The target is a bacterial copper chaperone, or possibly one domain of it: MEQIKMRINGMHCGKCVSSVETVLKAMPGVEVEKVEQGEAVIRRDPQAAPDEVIRDALAARGFDLVRSGG

The starting design is a 90-residue minibinder: PSEEEMIEKIVELVREKARNENLSEEEVDIVIAAAGYIVADESGLEEAKAFFKDRFERYVEKADSKVVNKAFIIAVRFAEEVLKELEAEQ

Backbone model:
């Protein structure tokens, strides 16, 4: 598993932070380390949870993944 | 309503949405489990959350990761829709 730091637009309040955390925690191959306003840090298996899937899952809840990387 | 009644309601709402998507039976099962977990977690329904989480994990163990990922993205969208519908009933 590898650590990824993400910048996420649309995450403006505590409820939004909780929503992002729920999606990421539910995602197979993803462990959530931290979720704050505009930012999340996760560990993920790149085979189970590739960048495209993470981006599309967040977008499905209205959150725009702007930047990701270690 | 009891958590059992809420589980049934959530399943019904998600299944109805899934009928509008050209999905296999395996994909529908995964969508219901994943969306139900998200809805229950955000609704504070701890028993329902455990019910859906257990089923989602069982499907993930059996299914191909591409199938799971496709279904999960759909489930996230449905969960948002169901949450809005449940809030509108308040």
């Amino acid at each position: 598993m590898e650590q990824i730091k993400m910048r996420i637009n649309g995450m403006h309040c505590g409820k939004c932070v909780s929503s992002v955390e729920t999606v990421l925690k539910a995602m197979p191959g993803v462990e959530v380390e931290k979720v704050e306003q505009g930012e999340a840090v996760i560990r993920r298996d790149p085979q189970a949870a590739p960048d495209e899937v993470i981006r599309d899952a967040l977008a499905a809840r209205g959150f725009d993944l702007v930047r990701s990387g270690g | 309503p009891s958590e059992e009644e809420m589980i049934e309601k959530i399943v019904e709402l998600v299944r109805e949405k899934a009928r509008n998507e050209n999905l296999s039976e395996e994909e529908v099962d995964i969508v219901i489990a994943a969306a139900g977990y998200i809805v229950a977690d955000e609704s504070g329904l701890e028993e329902a959350k455990a019910f859906f989480k257990d089923r989602f994990e069982r499907y993930v163990e059996k299914a191909d990761s591409k199938v799971v990922n496709k279904a999960f993205i759909i489930a996230v969208r449905f969960a948002e829709e169901v949450l809005k519908e449940l809030e509108a009933e308040q």

The site is mostly helical. The target's V23, A26, M27, V53, A57 and A60 form a nonpolar patch, bordered by polar S19, T22, D56 and R61 and by loop residues P28 and A48. The binder lays helix 4 across the patch, helix 2 beside the target's T22, and helix 3 against its P28.

Every structure and outcome here is a computed view of the interface, and none comes from an experiment. Each round makes one mutation in the binder and compares it with the reference, the best design so far.

## Round 1: V68E

What does V68E, a new charge on helix 4, do? Predicted binding is greatly reduced. Both side chains only graze the target's P28, but the binder's neighbouring N69 loses its hydrogen bond to the backbone of target A48. The charge may unsettle the fit against that loop.

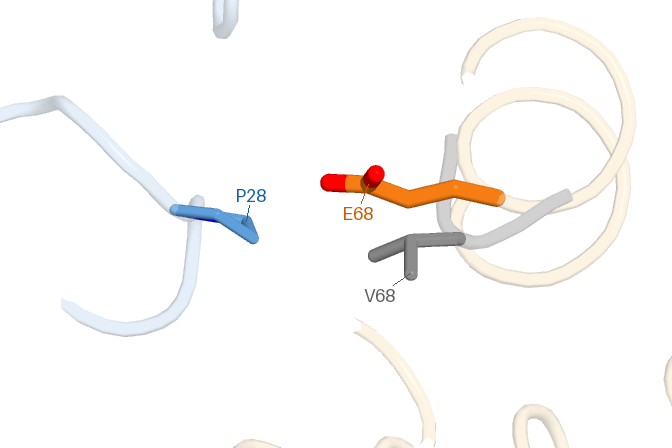
V68E is shown near target P28, with the old side chain gray, the new one orange and the target blue. In every panel, a dashed line is a polar contact in that particular model; the text follows the consensus of the predictions, so the two can differ.

## Round 2: F72Y

How does an added hydroxyl on helix 4, F72Y, fare? It ranks lower. Phenylalanine rests against the target's V23, A26, M27 and A57. Tyrosine keeps the last three but trades packing on V23 for a hydrogen bond to its backbone, which may not repay burying a polar group. Elsewhere, binder E42 loses its packing against target T22, and binder K49 approaches the like-charged target K25.

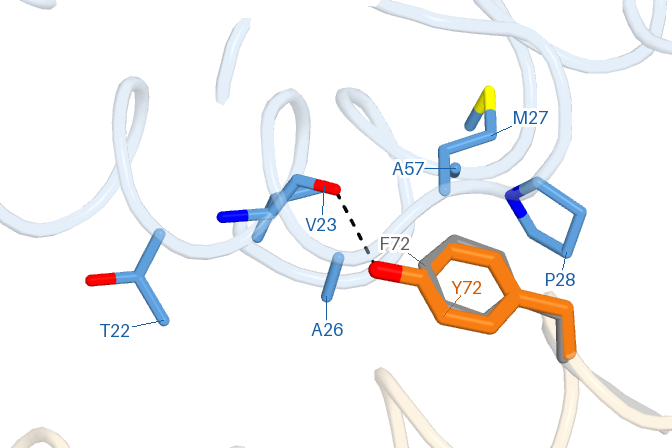
F72Y is shown with target T22, V23, A26, M27, P28 and A57.

## Round 3: F56A

What follows when F56A removes a ring from helix 3? The variant is expected to be a much weaker binder. The ring lies against the target's P28, a common aromatic pairing for proline, while alanine makes no lasting contact. Binder I38 gains target A26, and binder V68 and F72 settle against P28, without making up the loss.

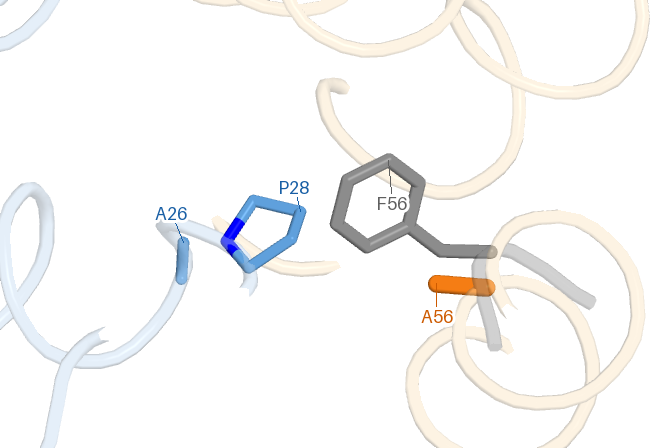
F56A is shown with target A26 and P28.

## Round 4: V60A

And if V60A trims the next turn of that helix? This is expected to reduce affinity. Valine also touches the target's P28, and alanine appears too short to help cover it.

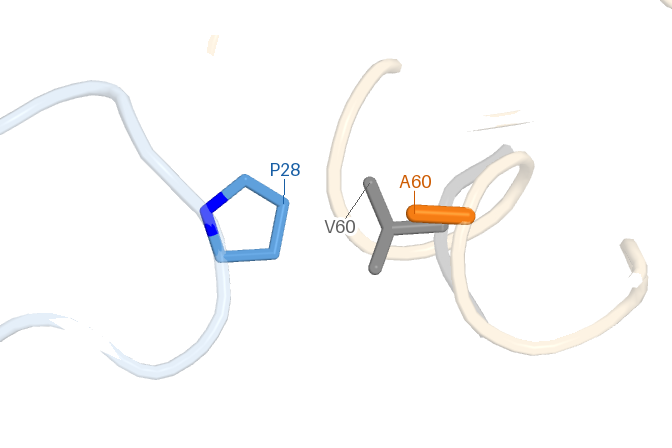
V60A is shown beside target P28.

## Round 5: E42Q

What happens when E42Q removes a charge from helix 2? Predicted binding is essentially unchanged, and the reference stays. Glutamate hydrogen-bonds to the target's S19, leans on T22 and forms a salt bridge with R61. Glutamine gives up the bridge but keeps the packing and hydrogen-bonds to target S18, S19 and T22, apparently an even trade.

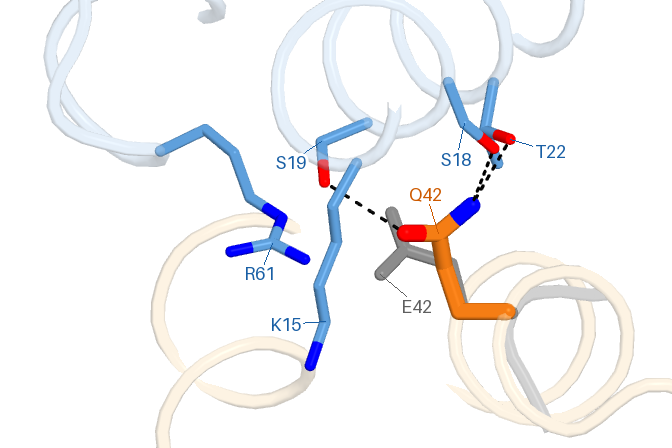
E42Q is shown with target K15, S18, S19, T22 and R61.

## Round 6: E42K

What about reversing that charge with E42K? The design ranks lower. Lysine still touches the target's T22 and hydrogen-bonds to S18, but the links to S19 and R61 are gone. A new salt bridge from binder D41 to target K25 does not seem to compensate.

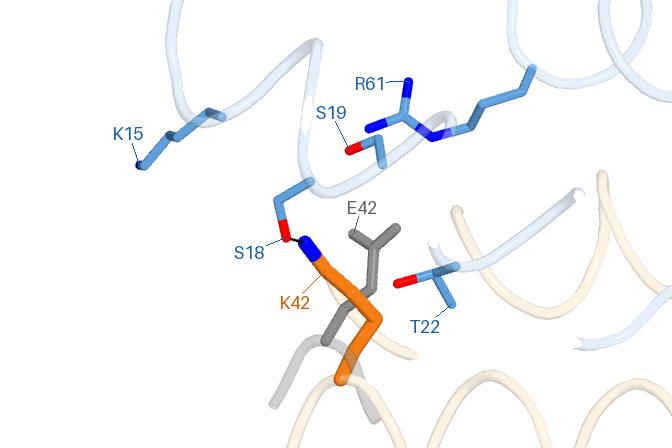
E42K is shown with target K15, S18, S19, T22 and R61.

## Round 7: F72M

How does a flexible nonpolar chain compare with a ring in F72M? It ranks far lower, and the binder can no longer be placed reliably on the target. Hydrophobicity alone seems insufficient where phenylalanine meets the target's V23, A26, M27 and A57.

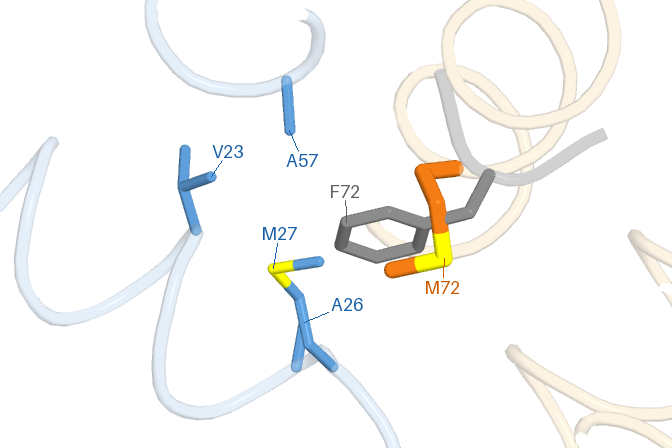
F72M is shown with target V23, A26, M27 and A57.

## Round 8: F56V

What does a small branched side chain do in F56V? Predicted binding drops sharply. Valine fails to hold the ring's contact with target P28, and binder N69 loses its bond to target A48. Binder V68 and I73 pick up target P28 and A57 respectively, but as with alanine, added packing elsewhere seems no substitute for the ring.

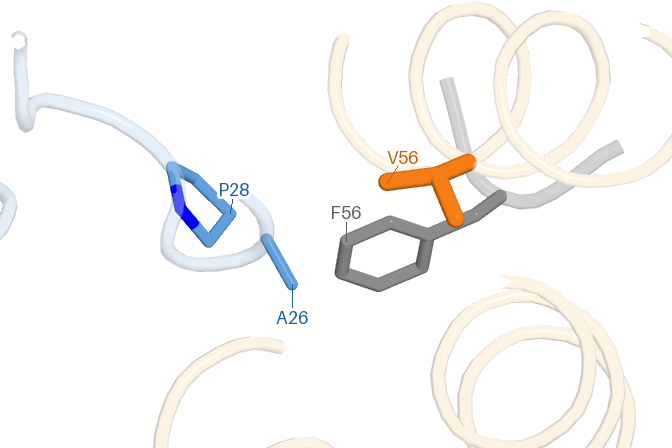
F56V is shown with target A26 and P28.

## Round 9: E42A

What if E42A cuts the glutamate back to a methyl group? A weaker binder is expected. The contacts with the target's S19, T22 and R61 disappear, and alanine offers nothing in exchange.

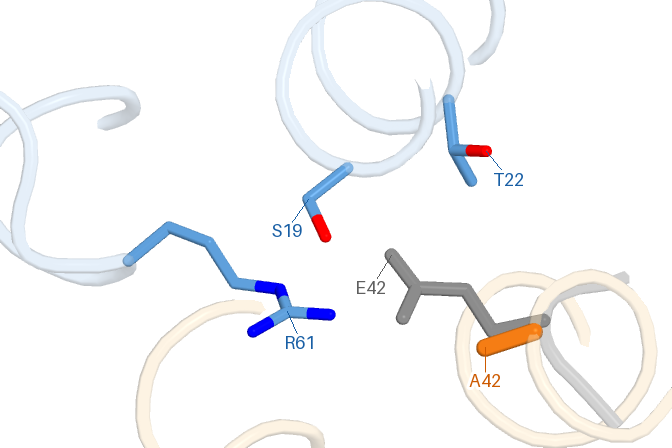
E42A is shown with target S19, T22 and R61.

## Round 10: N69Q

What comes of lengthening an amide on helix 4 with N69Q? Predicted binding is greatly improved, and this becomes the reference. Asparagine hydrogen-bonds to the backbone of target A48 and touches V53. Glutamine keeps both, adds a bond to the backbone of target Q47 and rests against P50. The extra methylene probably lets the same chemistry reach further along the loop.

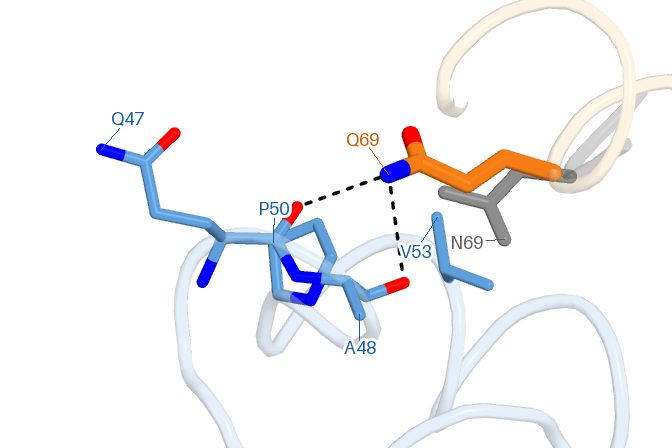
N69Q is shown with target Q47, A48, P50 and V53.

## Round 11: F72L

With Q69 in place, how does F72L fare? It is expected to reduce affinity greatly. In the reference, phenylalanine contacts the target's A26, M27, P28 and A57, whereas leucine yields no trustworthy binding arrangement. Like methionine, it may lack the broad, flat face that this patch suits.

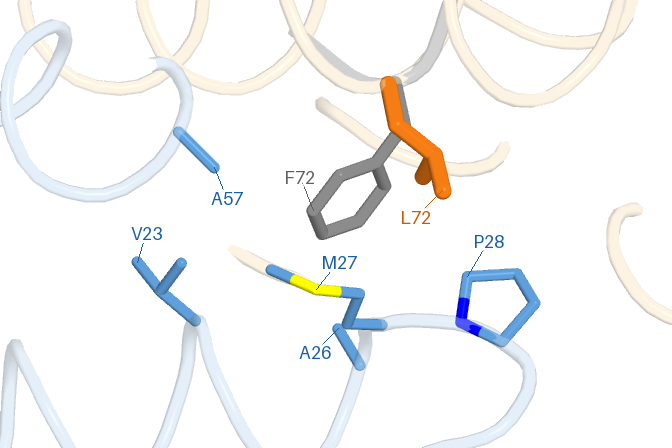
F72L is laid onto the earlier design's pose, with target V23, A26, M27, P28 and A57.

## Round 12: E42R

What does arginine bring to helix 2 in E42R? The design ranks about level with the reference and is not kept. Here glutamate touches the target's T22 and pairs with R61. Arginine loses that salt bridge, but hydrogen-bonds to target S18 and lies along S18, S19 and T22. Binder I73 also gains target A57. Positive charge alone therefore seems not to explain the lysine result.

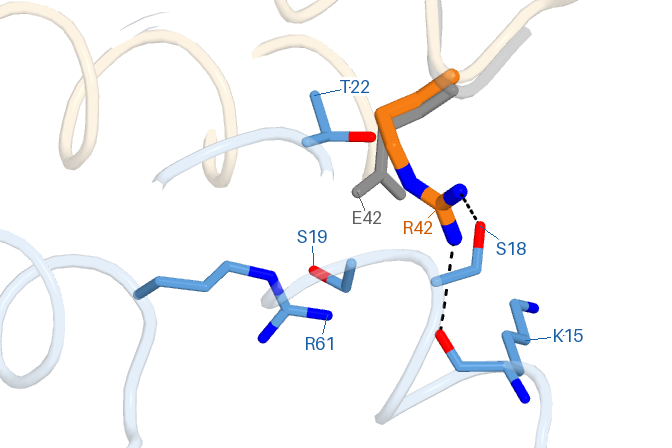
E42R is shown with target K15, S18, S19, T22 and R61.

## Round 13: E42M

And a long nonpolar chain there, E42M? Predicted binding is reduced. Methionine lies against the target's S19 and T22, but replaces the R61 salt bridge with no polar bond. Glutamate, glutamine and arginine share a forked polar tip that lysine, alanine and methionine lack, which may suit this hydroxyl-rich edge.

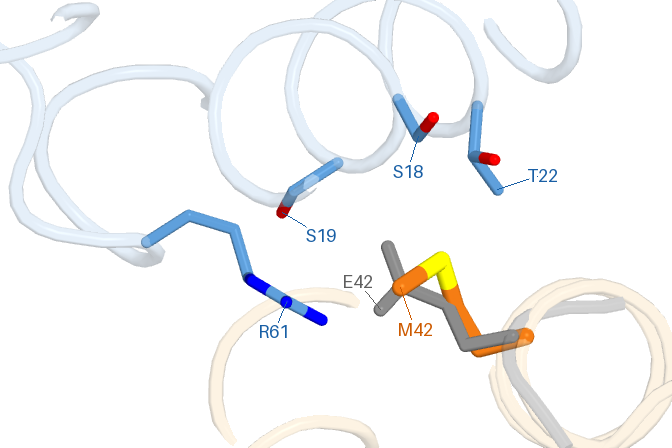
E42M is shown with target S18, S19, T22 and R61.

## Round 14: F72W

What does a larger ring do in F72W? The variant is expected to be a far weaker binder. Tryptophan retains the target's A26, M27 and P28 and gains V23, but loses A57. Its bulk probably seats differently, suggesting that shape matters as well as aromaticity.

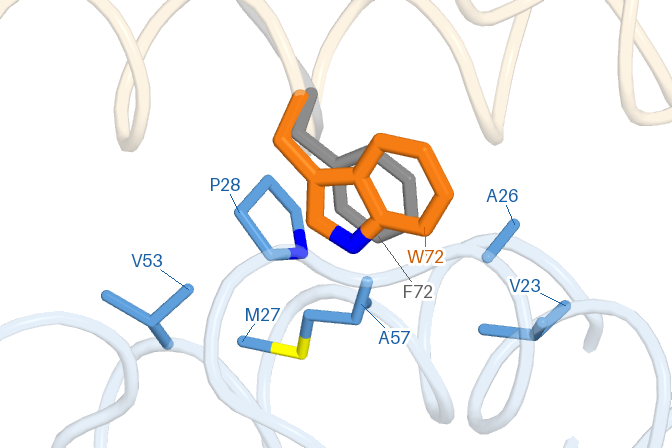
F72W is shown with target V23, A26, M27, P28, V53 and A57.

## Round 15: V39T

What happens when V39T swaps a methyl for a hydroxyl on helix 2? The design ranks higher and becomes the reference. Neither residue keeps contact with the target, so the effect is presumably indirect. Binder I38 gains target A26 and the backbone of binder V76 hydrogen-bonds to target R61, while binder D41 loses its hydrogen bond to target T22.

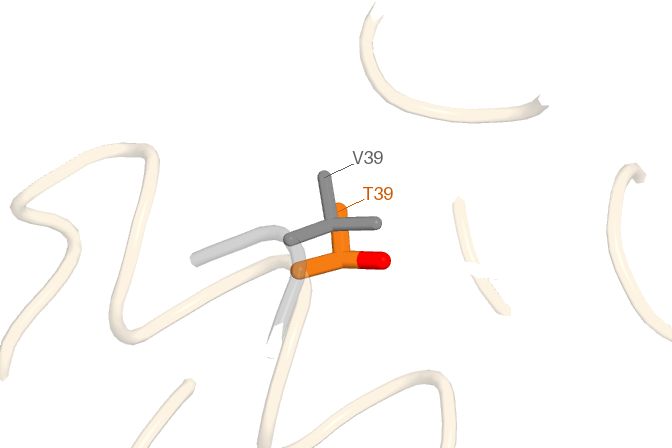
V39T is shown with no target residue close enough to draw.

## Round 16: D41E

How does a longer acid on helix 2, D41E, compare? Predicted binding is about the same, so aspartate stays. Both side chains rest on the target's T22, and the added length finds no new partner.

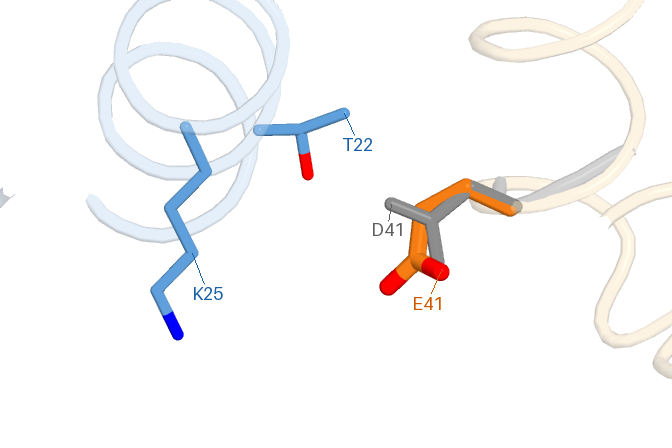
D41E is shown with target T22 and K25.

## Round 17: E80G

What results when E80G removes a side chain from helix 4? It is expected to enhance affinity, and it is carried forward. Glutamate, which starts out salt-bridged to the target's R61, merely presses against it in the reference, and glycine hardly reaches it. Binder V76 loses its backbone bond to R61, but helix 2 regains contacts: I38 touches target T22, and D41 and E42 hydrogen-bond to target T22 and S19 respectively. Although glycine usually destabilizes helices, the freed space may let the binder settle toward that edge.

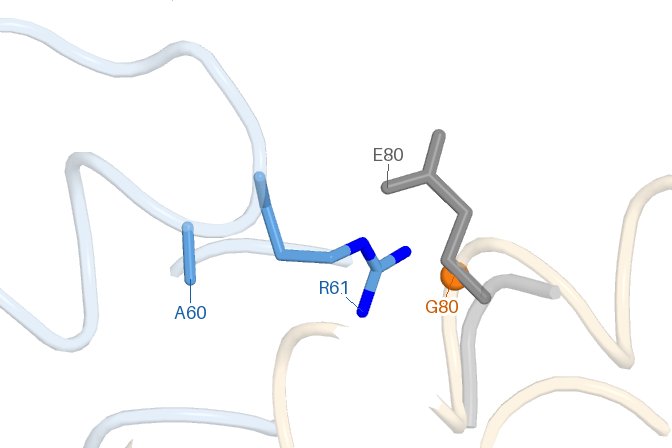
E80G is shown with target A60 and R61.

## Round 18: R55E

What does a charge reversal on helix 3, R55E, do? The ranking hardly moves, and the reference stands. Neither side chain has a persistent contact with the target, which is consistent with that result.

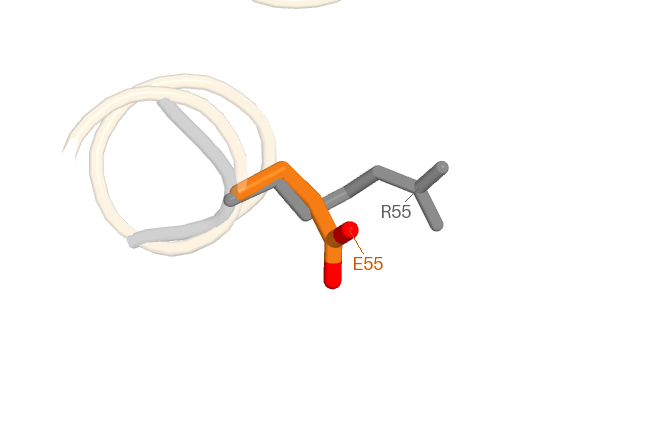
R55E is shown with no target residue close enough to draw.

## Round 19: F72R

How does a flat, charged group compare with the ring in F72R? Predicted binding is greatly reduced, and the binder's placement becomes uncertain. Phenylalanine covers the target's V23, A26, M27, P28 and A57, nonpolar side chains that probably offer little compensation for burying a charge.

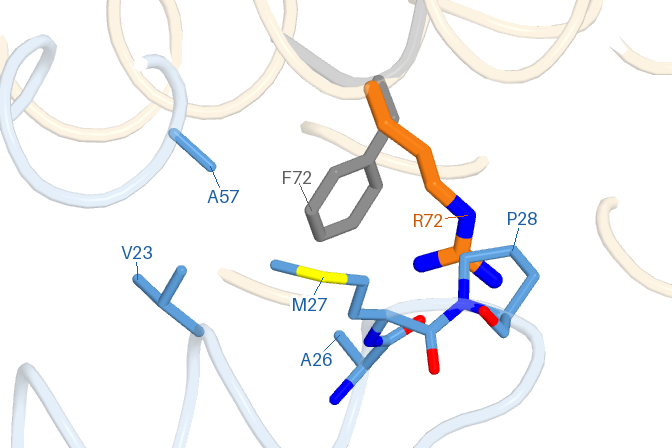
F72R is laid onto the earlier design's pose, with target V23, A26, M27, P28 and A57.

## What the target wants

The best design carries V39T/N69Q/E80G and ranks far above the start, with a confidently predicted interface: PSEEEMIEKIVELVREKARNENLSEEEVDIVIAAAGYITADESGLEEAKAFFKDRFERYVEKADSKVVQKAFIIAVRFAGEVLKELEAEQ

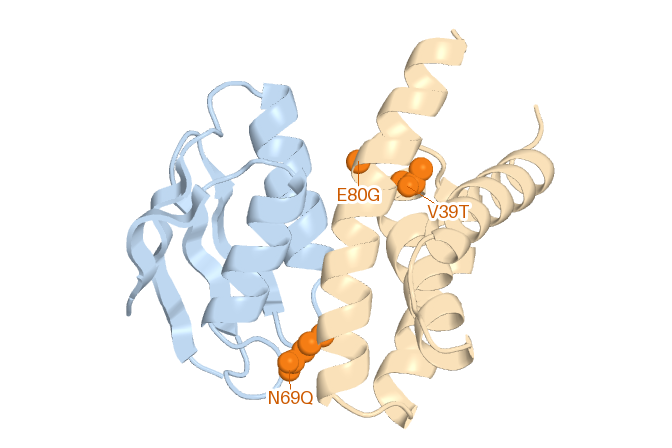
The final complex shows the target in pale blue and the binder in pale orange, with side chains that differ from the start as orange spheres.

The predictions favor phenylalanine at binder position 72 on the target's nonpolar patch, flanked in the model by the binder's I73 and V76. They favor covering the target's P28 with the binder's F56 ring and V60. At binder position 69 they favor glutamine, whose amide reaches the backbone of target Q47 and A48.

Along the target's S19 and T22, the preference is for a long side chain with a forked polar tip at binder position 42, whatever its charge, while either acid serves at 41. Threonine at 39 and glycine at 80 are favored too, though probably through indirect effects particular to this scaffold. The final model also pairs binder E87 with target K15, a salt bridge that no round tests.

In the binder, the predictions argue against shrinking 56 or 60, placing glutamate at 68, using lysine, alanine or methionine at 42, and replacing F72 with an aliphatic, bulkier, more polar or charged side chain.